Designing a nanobody against a Zooshikella flagellar rod protein

The target is the flagellar basal body rod protein N-terminal domain-containing protein from Zooshikella.

Target sequence: MSLLLETSTVSLLNKFLEGTLLEHKLIANNIANVDTQGYKAKTIKTNNNFTALINSLDNSHSSQSAINSIKQWVPEHNIQSDSTASKIELEKELAKLSKNVIHYQAILTAKSKLNNMLTLAIKEGKS

Starting nanobody, numbered sequentially along the chain: QVQLVESGGGLVQPGGSLRLSCAASGSGGMVLFSGWYRQAPGKQRELVAHIFILGITVYADSVKGRFTISRDNAKNTVYLQMNSLKPEDTAVYYCNEVQAEIPSGSSRHQRFYYSWGQGTQVTVSS

Predicted starting complex, target first:
């Protein structure tokens, strides 16, 4: 049923939003500590499943394996420290933050549009 | 060369409210985001809230639902409304602002201007 599929898509977008928000906070804290002695930048180990979901939404192809993998992904378990750099590069972190905000906005927009579509489907089912 | 001045900190009882202000002066590029960070004694500075030029906001989990960030572009001032304050909110609060040089690029060569205020103390205790 198309309503059940769209509800499952909202669940996946919520998972991506969760990861994007955690990433935002990590980048912001890296930036806040650029001059903190001994601070090592933290990132989320991302996988290709976010890209696969976005591609699925664009072209109607999705893999159940990719969907299940995204649903099992726990952002907090995938935080890693940069062990190779001795110093945070502020301009690189600011660029990452800008990209993250664009991504966050895209996810919020997608959720809003999907919720509007689900609301219309419910109203049409009543008439 | 953007200068930031925080105000509005103080002593408040648990459950109380404060409103922080951060006034920006000087010249710079296009504001990308403004935000509030805090640092408790013996801890690292952490994000409290960001607000972006299009009004998108991000909050730390510990303050979501209690704090609200807003910006008055006409006054070049960002605010943090803090409600339902808890002893663990005790910290020095710093505002920051990041601006992008116009026109902005998408590469690591994008130039940014990055400014911090001097901080304002917030103390929540009975």
């Amino acid at each position: 049923m198309s309503l059940l599929l769209e509800t499952s898509t909202v669940s996946l977008l919520n998972k991506f939003l969760e990861g994007t928000l955690l990433e935002h906070k990590l980048i912001a804290n890296n930036i806040a500590n650029v001059d903190t002695q001994g601070y090592k930048a933290k990132t989320i180990k991302t996988n290709n499943n976010f890209t696969a979901l976005i591609n699925s939404l664009d072209n109607s192809h999705s893999s159940q394996s990719a969907i299940n993998s995204i649903k099992q992904w726990v952002p907090e378990h995938n935080i890693q420290s940069d062990s190779t750099a001795s110093k945070i590069e502020l301009e690189k972190e600011l660029a990452k933050l800008s990209k993250n905000v664009i991504h966050y906005q895209a996810i919020l927009t997608a959720k809003s549009k999907l919720n509007n579509m689900l609301t219309l489907a419910i109203k049409e089912g009543k008439s | 060369q953007v200068q930031l001045v925080e105000s509005g900190g103080g002593l408040v009882q648990p459950g109380g409210s404060l409103r922080l202000s951060c006034a920006a002066s000087g010249s710079g590029g296009m504001v990308l985001f403004s935000g509030w960070y805090r640092q408790a004694p013996g801890k690292q500075r952490e994000l409290v809230a960001h607000i972006f030029i299009l009004g998108i906001t991000v909050y730390a989990d510990s303050v979501k639902g209690r704090f609200t960030i807003s910006r008055d572009n006409a006054k070049n001032t960002v605010y943090l409304q803090m409600n339902s304050l808890k002893p663990e909110d005790t910290a020095v609060y710093y505002c920051n602002e990041v601006q992008a040089e116009i026109p902005s690029g998408s590469s690591r060569h994008q130039r940014f201007y990055y400014s911090w205020g001097q901080g304002t103390q917030v103390t929540v205790s009975s």

All structures and binding outcomes here are computed, not measured.

1. The binder's Tyr114, in CDR3, rests against target Ile31, Leu90 and Leu94. If you try Tyr114Asp, what do you anticipate for binding? Prediction: A decline, so the parent sequence stays. The model cannot place this design reliably, probably because a charged carboxylate suits that hydrophobic patch poorly.

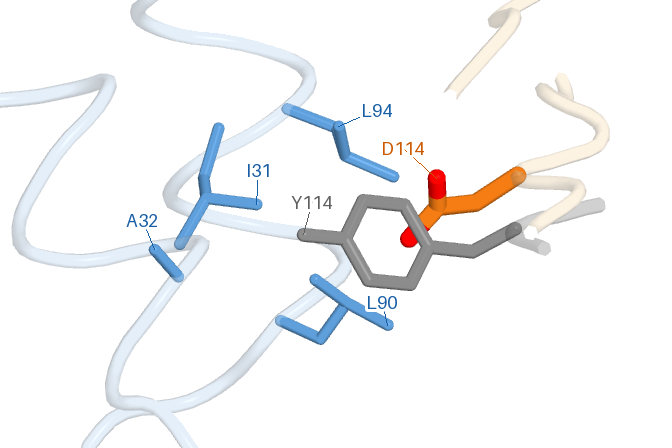
Tyr114Asp, with the old side chain gray, the new one orange, and target Ile31, Ala32, Leu90 and Leu94 blue. In every panel, a dashed line is a polar contact in that particular model; the text goes by what most predictions agree on, which may be fewer bonds.

2. Binder Phe112 lies against target Leu94 and Ala95. What would you expect Phe112Leu to do to binding? Prediction: Probably weaken it. No dependable binding mode emerges, and the change is dropped. Being hydrophobic is apparently not enough at this position.

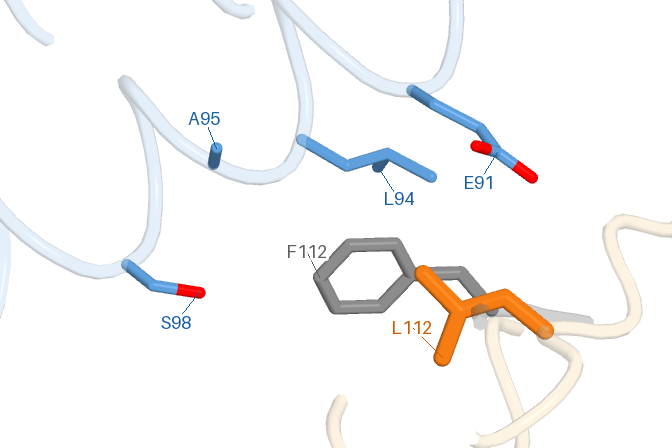
Phe112Leu beside target Glu91, Leu94, Ala95 and Ser98.

3. In the binder's CDR2, Leu54 grazes target Gln105 and Tyr59 grazes target Lys25. Does Leu54Ile + Tyr59Phe damage binding? Prediction: It doesn't; binding is about the same. Ile54 settles against Gln105, and Phe59 makes a backbone hydrogen bond to Lys25. These conservative changes seem tolerated, but neither is kept.

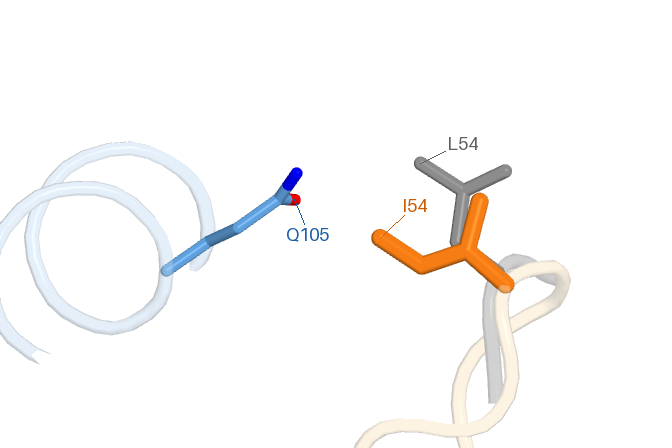
Leu54Ile beside target Gln105.

4. Binder Phe52 contacts target His24 and Val101, Ile56 contacts target Tyr104 and Gln105, and Phe112 contacts target Leu94 and Ala95. What do you anticipate from Phe52Leu + Ile56Val + Phe112Gln? Prediction: An improvement, making this the parent sequence. Leu52 meets target Val101, Tyr104 and Gln105, while Val56 meets target Tyr104 and Leu108. Gln112 hydrogen-bonds to target Ser98, and binder Leu54 gains a backbone hydrogen bond to Gln105. Smaller side chains may let CDR2 sit more snugly, though no single change can take the credit.

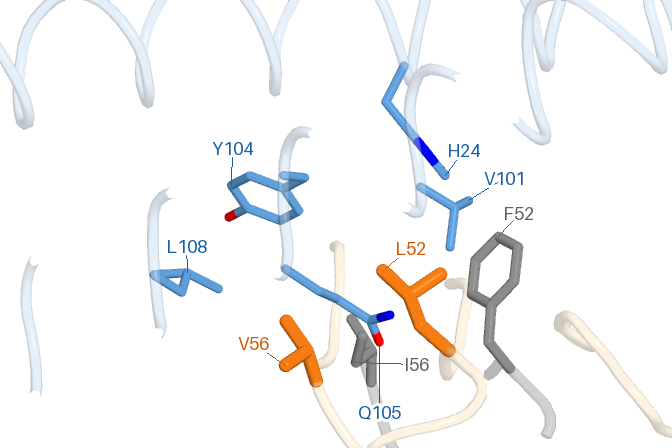
Phe52Leu + Ile56Val among target His24, Val101, Tyr104, Gln105 and Leu108.

5. Binder Val56 touches target Tyr104 and Leu108, and Tyr114 covers target Ile31, Leu90 and Leu94. What should Val56Leu + Tyr114Arg do to binding? Prediction: Probably weaken it greatly. The design has no reliable placement and is discarded. Charge at 114 is again a plausible cause, though Leu56 may contribute.

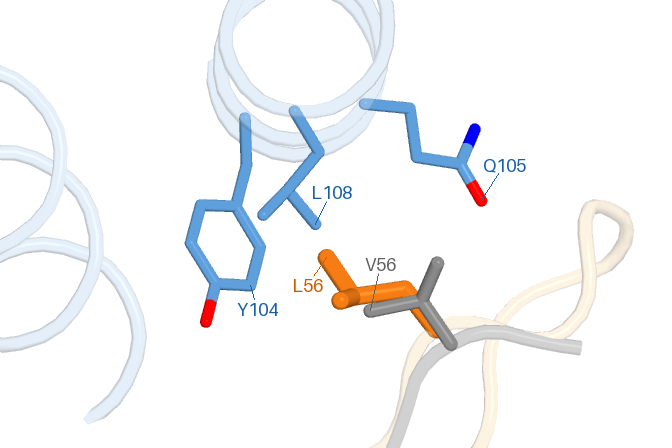
Val56Leu, overlaid on the parent's pose, with target Tyr104, Gln105 and Leu108.

6. Binder His50 hydrogen-bonds to target His24, while Ile53 only brushes target Gln105. Does His50Pro + Ile53Phe harm binding? Prediction: It does; binding suffers, and the parent sequence stands. The nanobody docks differently, with Pro50 on target Ala32 and Phe53 on target Val101. Proline cannot replace histidine's hydrogen bond and may distort the backbone, although the added ring could also drive the shift.

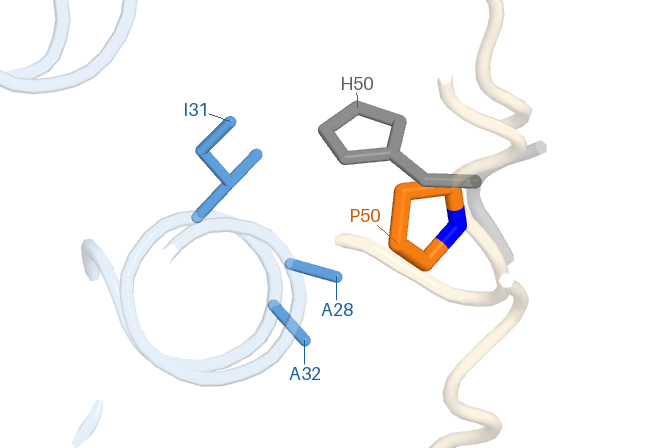
His50Pro, with the parent overlaid on this design's pose, near target Ala28, Ile31 and Ala32.

7. Binder Leu32 skims target Ser98, and Leu52 nestles against target Val101, Tyr104 and Gln105. If you try Leu32Val + Leu52Arg, what happens? Prediction: A steep decline, so neither is kept. The model finds no convincing complex. A long, charged arginine probably fits leucine's niche badly, but its effect is not isolated.

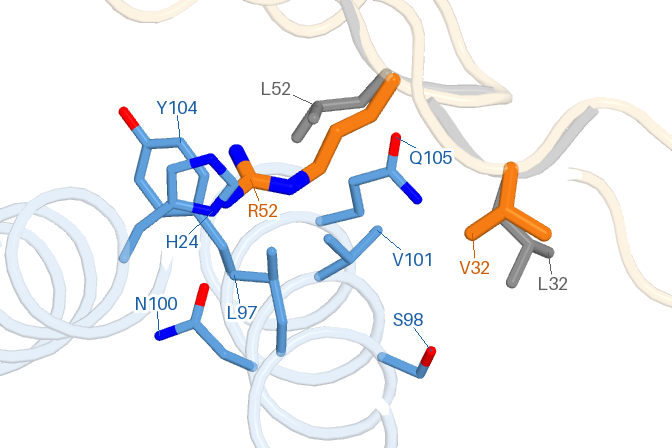
Leu32Val + Leu52Arg, overlaid on the parent's pose, with target His24, Leu97, Ser98, Asn100, Val101, Tyr104 and Gln105.

8. With binder Leu52 in that same niche and Ile53 just reaching target Gln105, what would Leu52Phe + Ile53Thr do to binding? Prediction: Probably weaken it, and the pair is dropped. Phe52 returns to target His24 and Val101, while Thr53 finds no lasting partner. Binder Leu54 loses its packing and backbone hydrogen bond with Gln105, and binder Phe33 loses Val101. This suggests leucine at 52 seats CDR2 better, though Thr53 may share the blame.

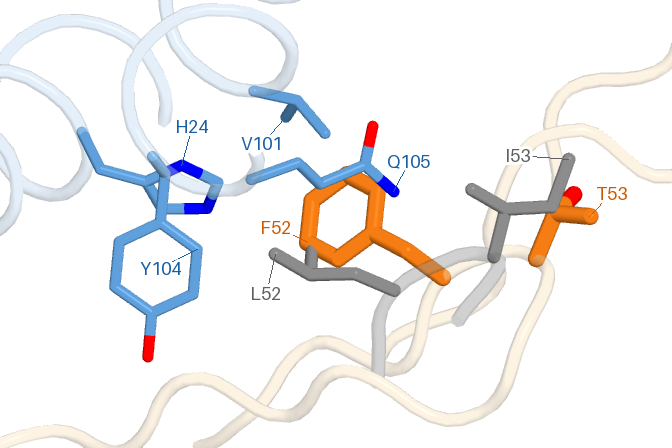
Leu52Phe + Ile53Thr among target His24, Val101, Tyr104 and Gln105.

9. Binder Leu52 still meets target Val101, Tyr104 and Gln105, and Val58 lies on target Leu21, His24 and Lys25. Does Leu52Gln + Val58Thr damage binding? Prediction: It does; binding suffers badly. No trustworthy placement emerges, and the parent sequence remains. Both changes add polarity with little difference in size, suggesting that at least one site needs a nonpolar side chain.

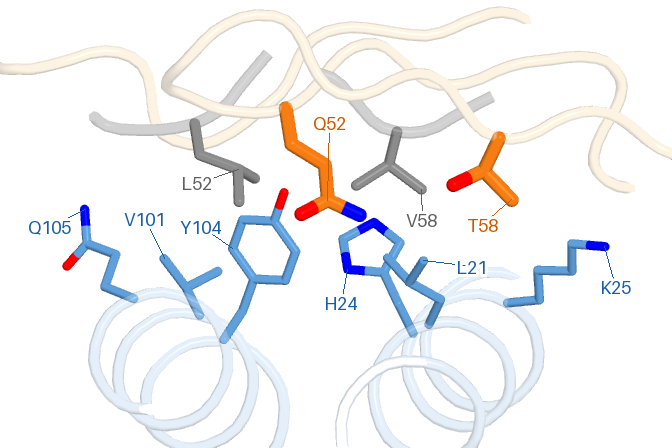
Leu52Gln + Val58Thr with target Leu21, His24, Lys25, Val101, Tyr104 and Gln105.

10. Binder Val56 sits against target Tyr104 and Leu108. What outcome do you anticipate for Val56Tyr? Prediction: Essentially no difference, so valine stays. Tyr56 keeps both partners, reaches target Leu17 and Leu21, and makes a backbone hydrogen bond to Tyr104. Binder Phe33 and Leu52 gain target His24, and binder Tyr37 hydrogen-bonds to the backbone of target Ala28. However, Leu52 leaves target Val101 and Gln105, and binder Leu54 loses its hydrogen bond. The gains and losses may cancel.

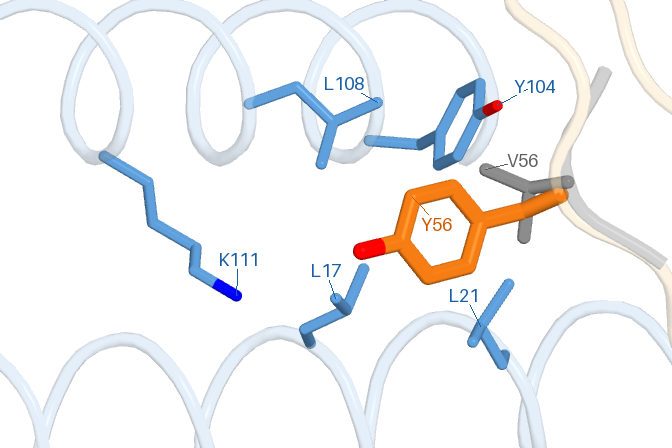
Val56Tyr, with the parent overlaid on this design's pose, near target Leu17, Leu21, Tyr104, Leu108 and Lys111.

11. Binder Tyr114 covers target Ile31, Leu90 and Leu94. What would you expect Tyr114Leu to do to binding? Prediction: Probably strengthen it, and this becomes the parent sequence. Leu114 gives up Ile31 but holds Leu90 and Leu94. A compact, wholly nonpolar side chain seems to fit these two leucines better than tyrosine does.

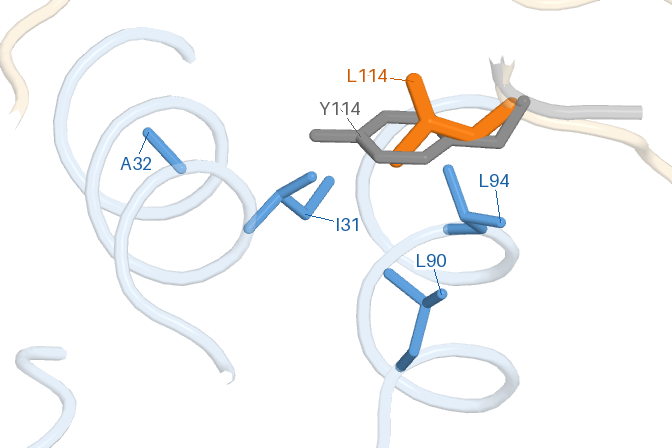
Tyr114Leu beside target Ile31, Ala32, Leu90 and Leu94.

12. Binder Val58 now touches target Leu21, His24, Lys25 and Tyr104. Does Val58Phe hurt binding? Prediction: It does, severely, so valine is retained. Phe58 keeps all those partners except Lys25. Binder Leu47 also loses Lys25, and the backbone hydrogen bonds from binder Tyr59 to Lys25 and Leu54 to target Gln105 disappear. The ring probably wedges the surfaces apart, outweighing new contacts from binder Tyr37 and His50 to target Ala28.

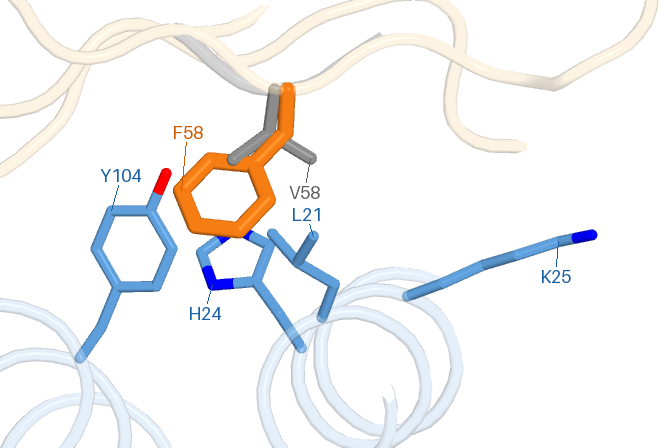
Val58Phe among target Leu21, His24, Lys25 and Tyr104.

13. Binder Tyr59 makes a backbone hydrogen bond to target Lys25, and Leu114 contacts target Leu90 and Leu94. What do you anticipate from Tyr59Ser + Leu114Met? Prediction: A large decline, and both are discarded. Ser59 keeps the bond, while Met114 holds both leucines and adds target Ile31, so the contacts don't explain the result.

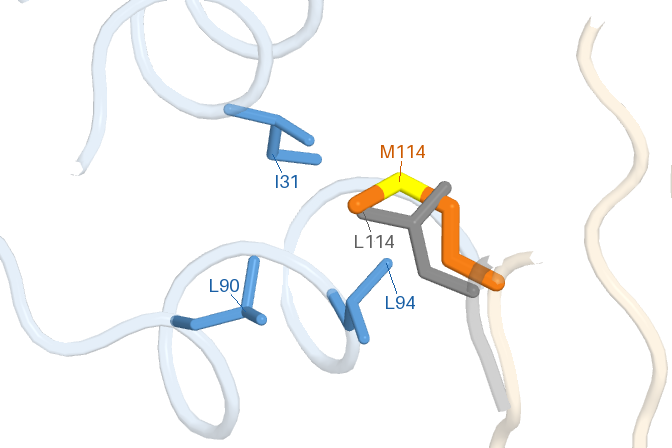
Leu114Met beside target Ile31, Leu90 and Leu94.

14. Binder Phe33, in CDR1, leans on target Leu97 and Val101, while His109, in CDR3, has no consistent target partner. What might Phe33Leu + His109Arg do to binding? Prediction: Probably strengthen it, and both enter the parent sequence. Leu33 keeps only Leu97, Arg109 remains unengaged, and binder Leu32 and Gln112 now press against target Ser98. Less bulk at 33 may let the loops settle closer, though an indirect effect of arginine is possible.

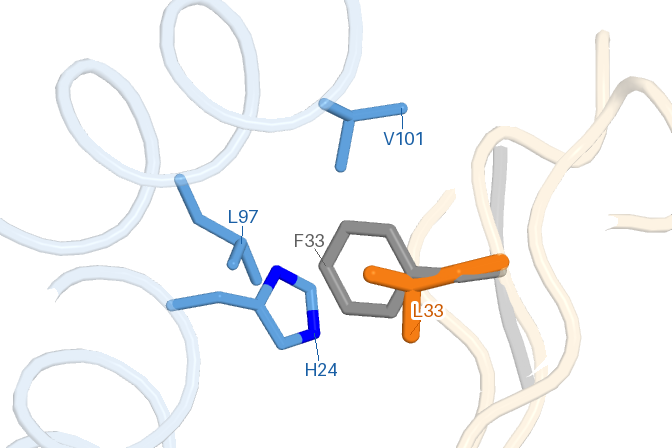
Phe33Leu with target His24, Leu97 and Val101.

15. Binder Val58 rests on target Leu21, His24 and Lys25, and Leu114 on target Leu90 and Leu94. Does Val58Asn + Leu114Met damage binding? Prediction: It does; binding suffers greatly, and neither is kept. The nanobody shifts, with Asn58 touching target Ala32 and hydrogen-bonding to the backbone of target Ala28, while Met114 scarcely reaches Leu90. Polar asparagine may be a poor substitute for valine, but methionine could also be responsible.

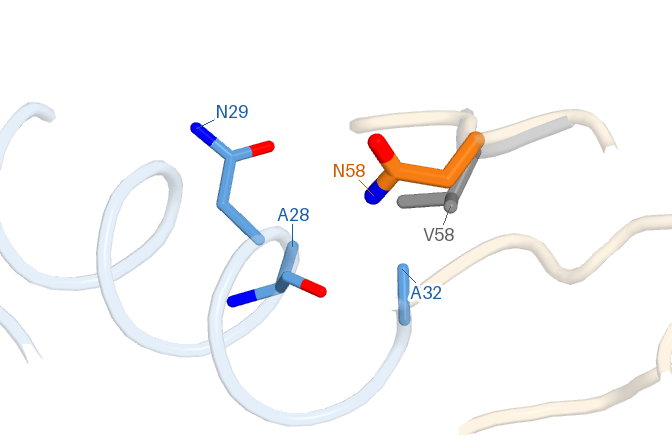
Val58Asn, with the parent overlaid on this design's pose, near target Ala28, Asn29 and Ala32.

The best overall is design 14, carrying Phe33Leu + Phe52Leu + Ile56Val + His109Arg + Phe112Gln + Tyr114Leu. It is predicted to bind far better than the starting nanobody, through a confidently modelled interface.

Final sequence: QVQLVESGGGLVQPGGSLRLSCAASGSGGMVLLSGWYRQAPGKQRELVAHILILGVTVYADSVKGRFTISRDNAKNTVYLQMNSLKPEDTAVYYCNEVQAEIPSGSSRRQRQYLSWGQGTQVTVSS

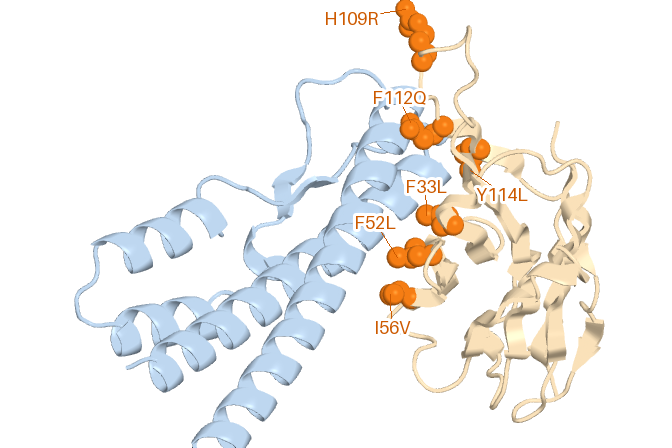
The final complex, with the target pale blue, the binder pale orange, and side chains that differ from the start as orange spheres.

What does this target want? The predictions favor modestly sized hydrophobic side chains against its helices. Binder Leu114 fits target Leu90 and Leu94, and Val58 fits target Leu21, His24 and Lys25; single changes support both choices. Combined changes support binder Leu52 against target Val101 and Gln105, Leu33 against target Leu97, and polar Gln112 beside target Ser98. Binder position 56, facing target Tyr104 and Leu108, accepts valine or tyrosine.

The favored model also keeps a set of polar links: binder His50 to target His24, a salt bridge from binder Asp61 to target Lys25, and backbone hydrogen bonds from binder Arg45, Leu47, Leu54 and Tyr59 to target Asn33, Asn29, Gln105 and Lys25, respectively. The binder's framework Tyr37 and Trp116 cover target Ala32.

In the binder, the predictions argue against charge at 114, a bulky ring at 58 and leucine at 112. Less certainly, since they appear only alongside other changes, they disfavor polar residues at 52 or 58, proline at 50 and methionine at 114. A side chain that lets its neighbors stay seated appears to matter more than one that touches more of the target.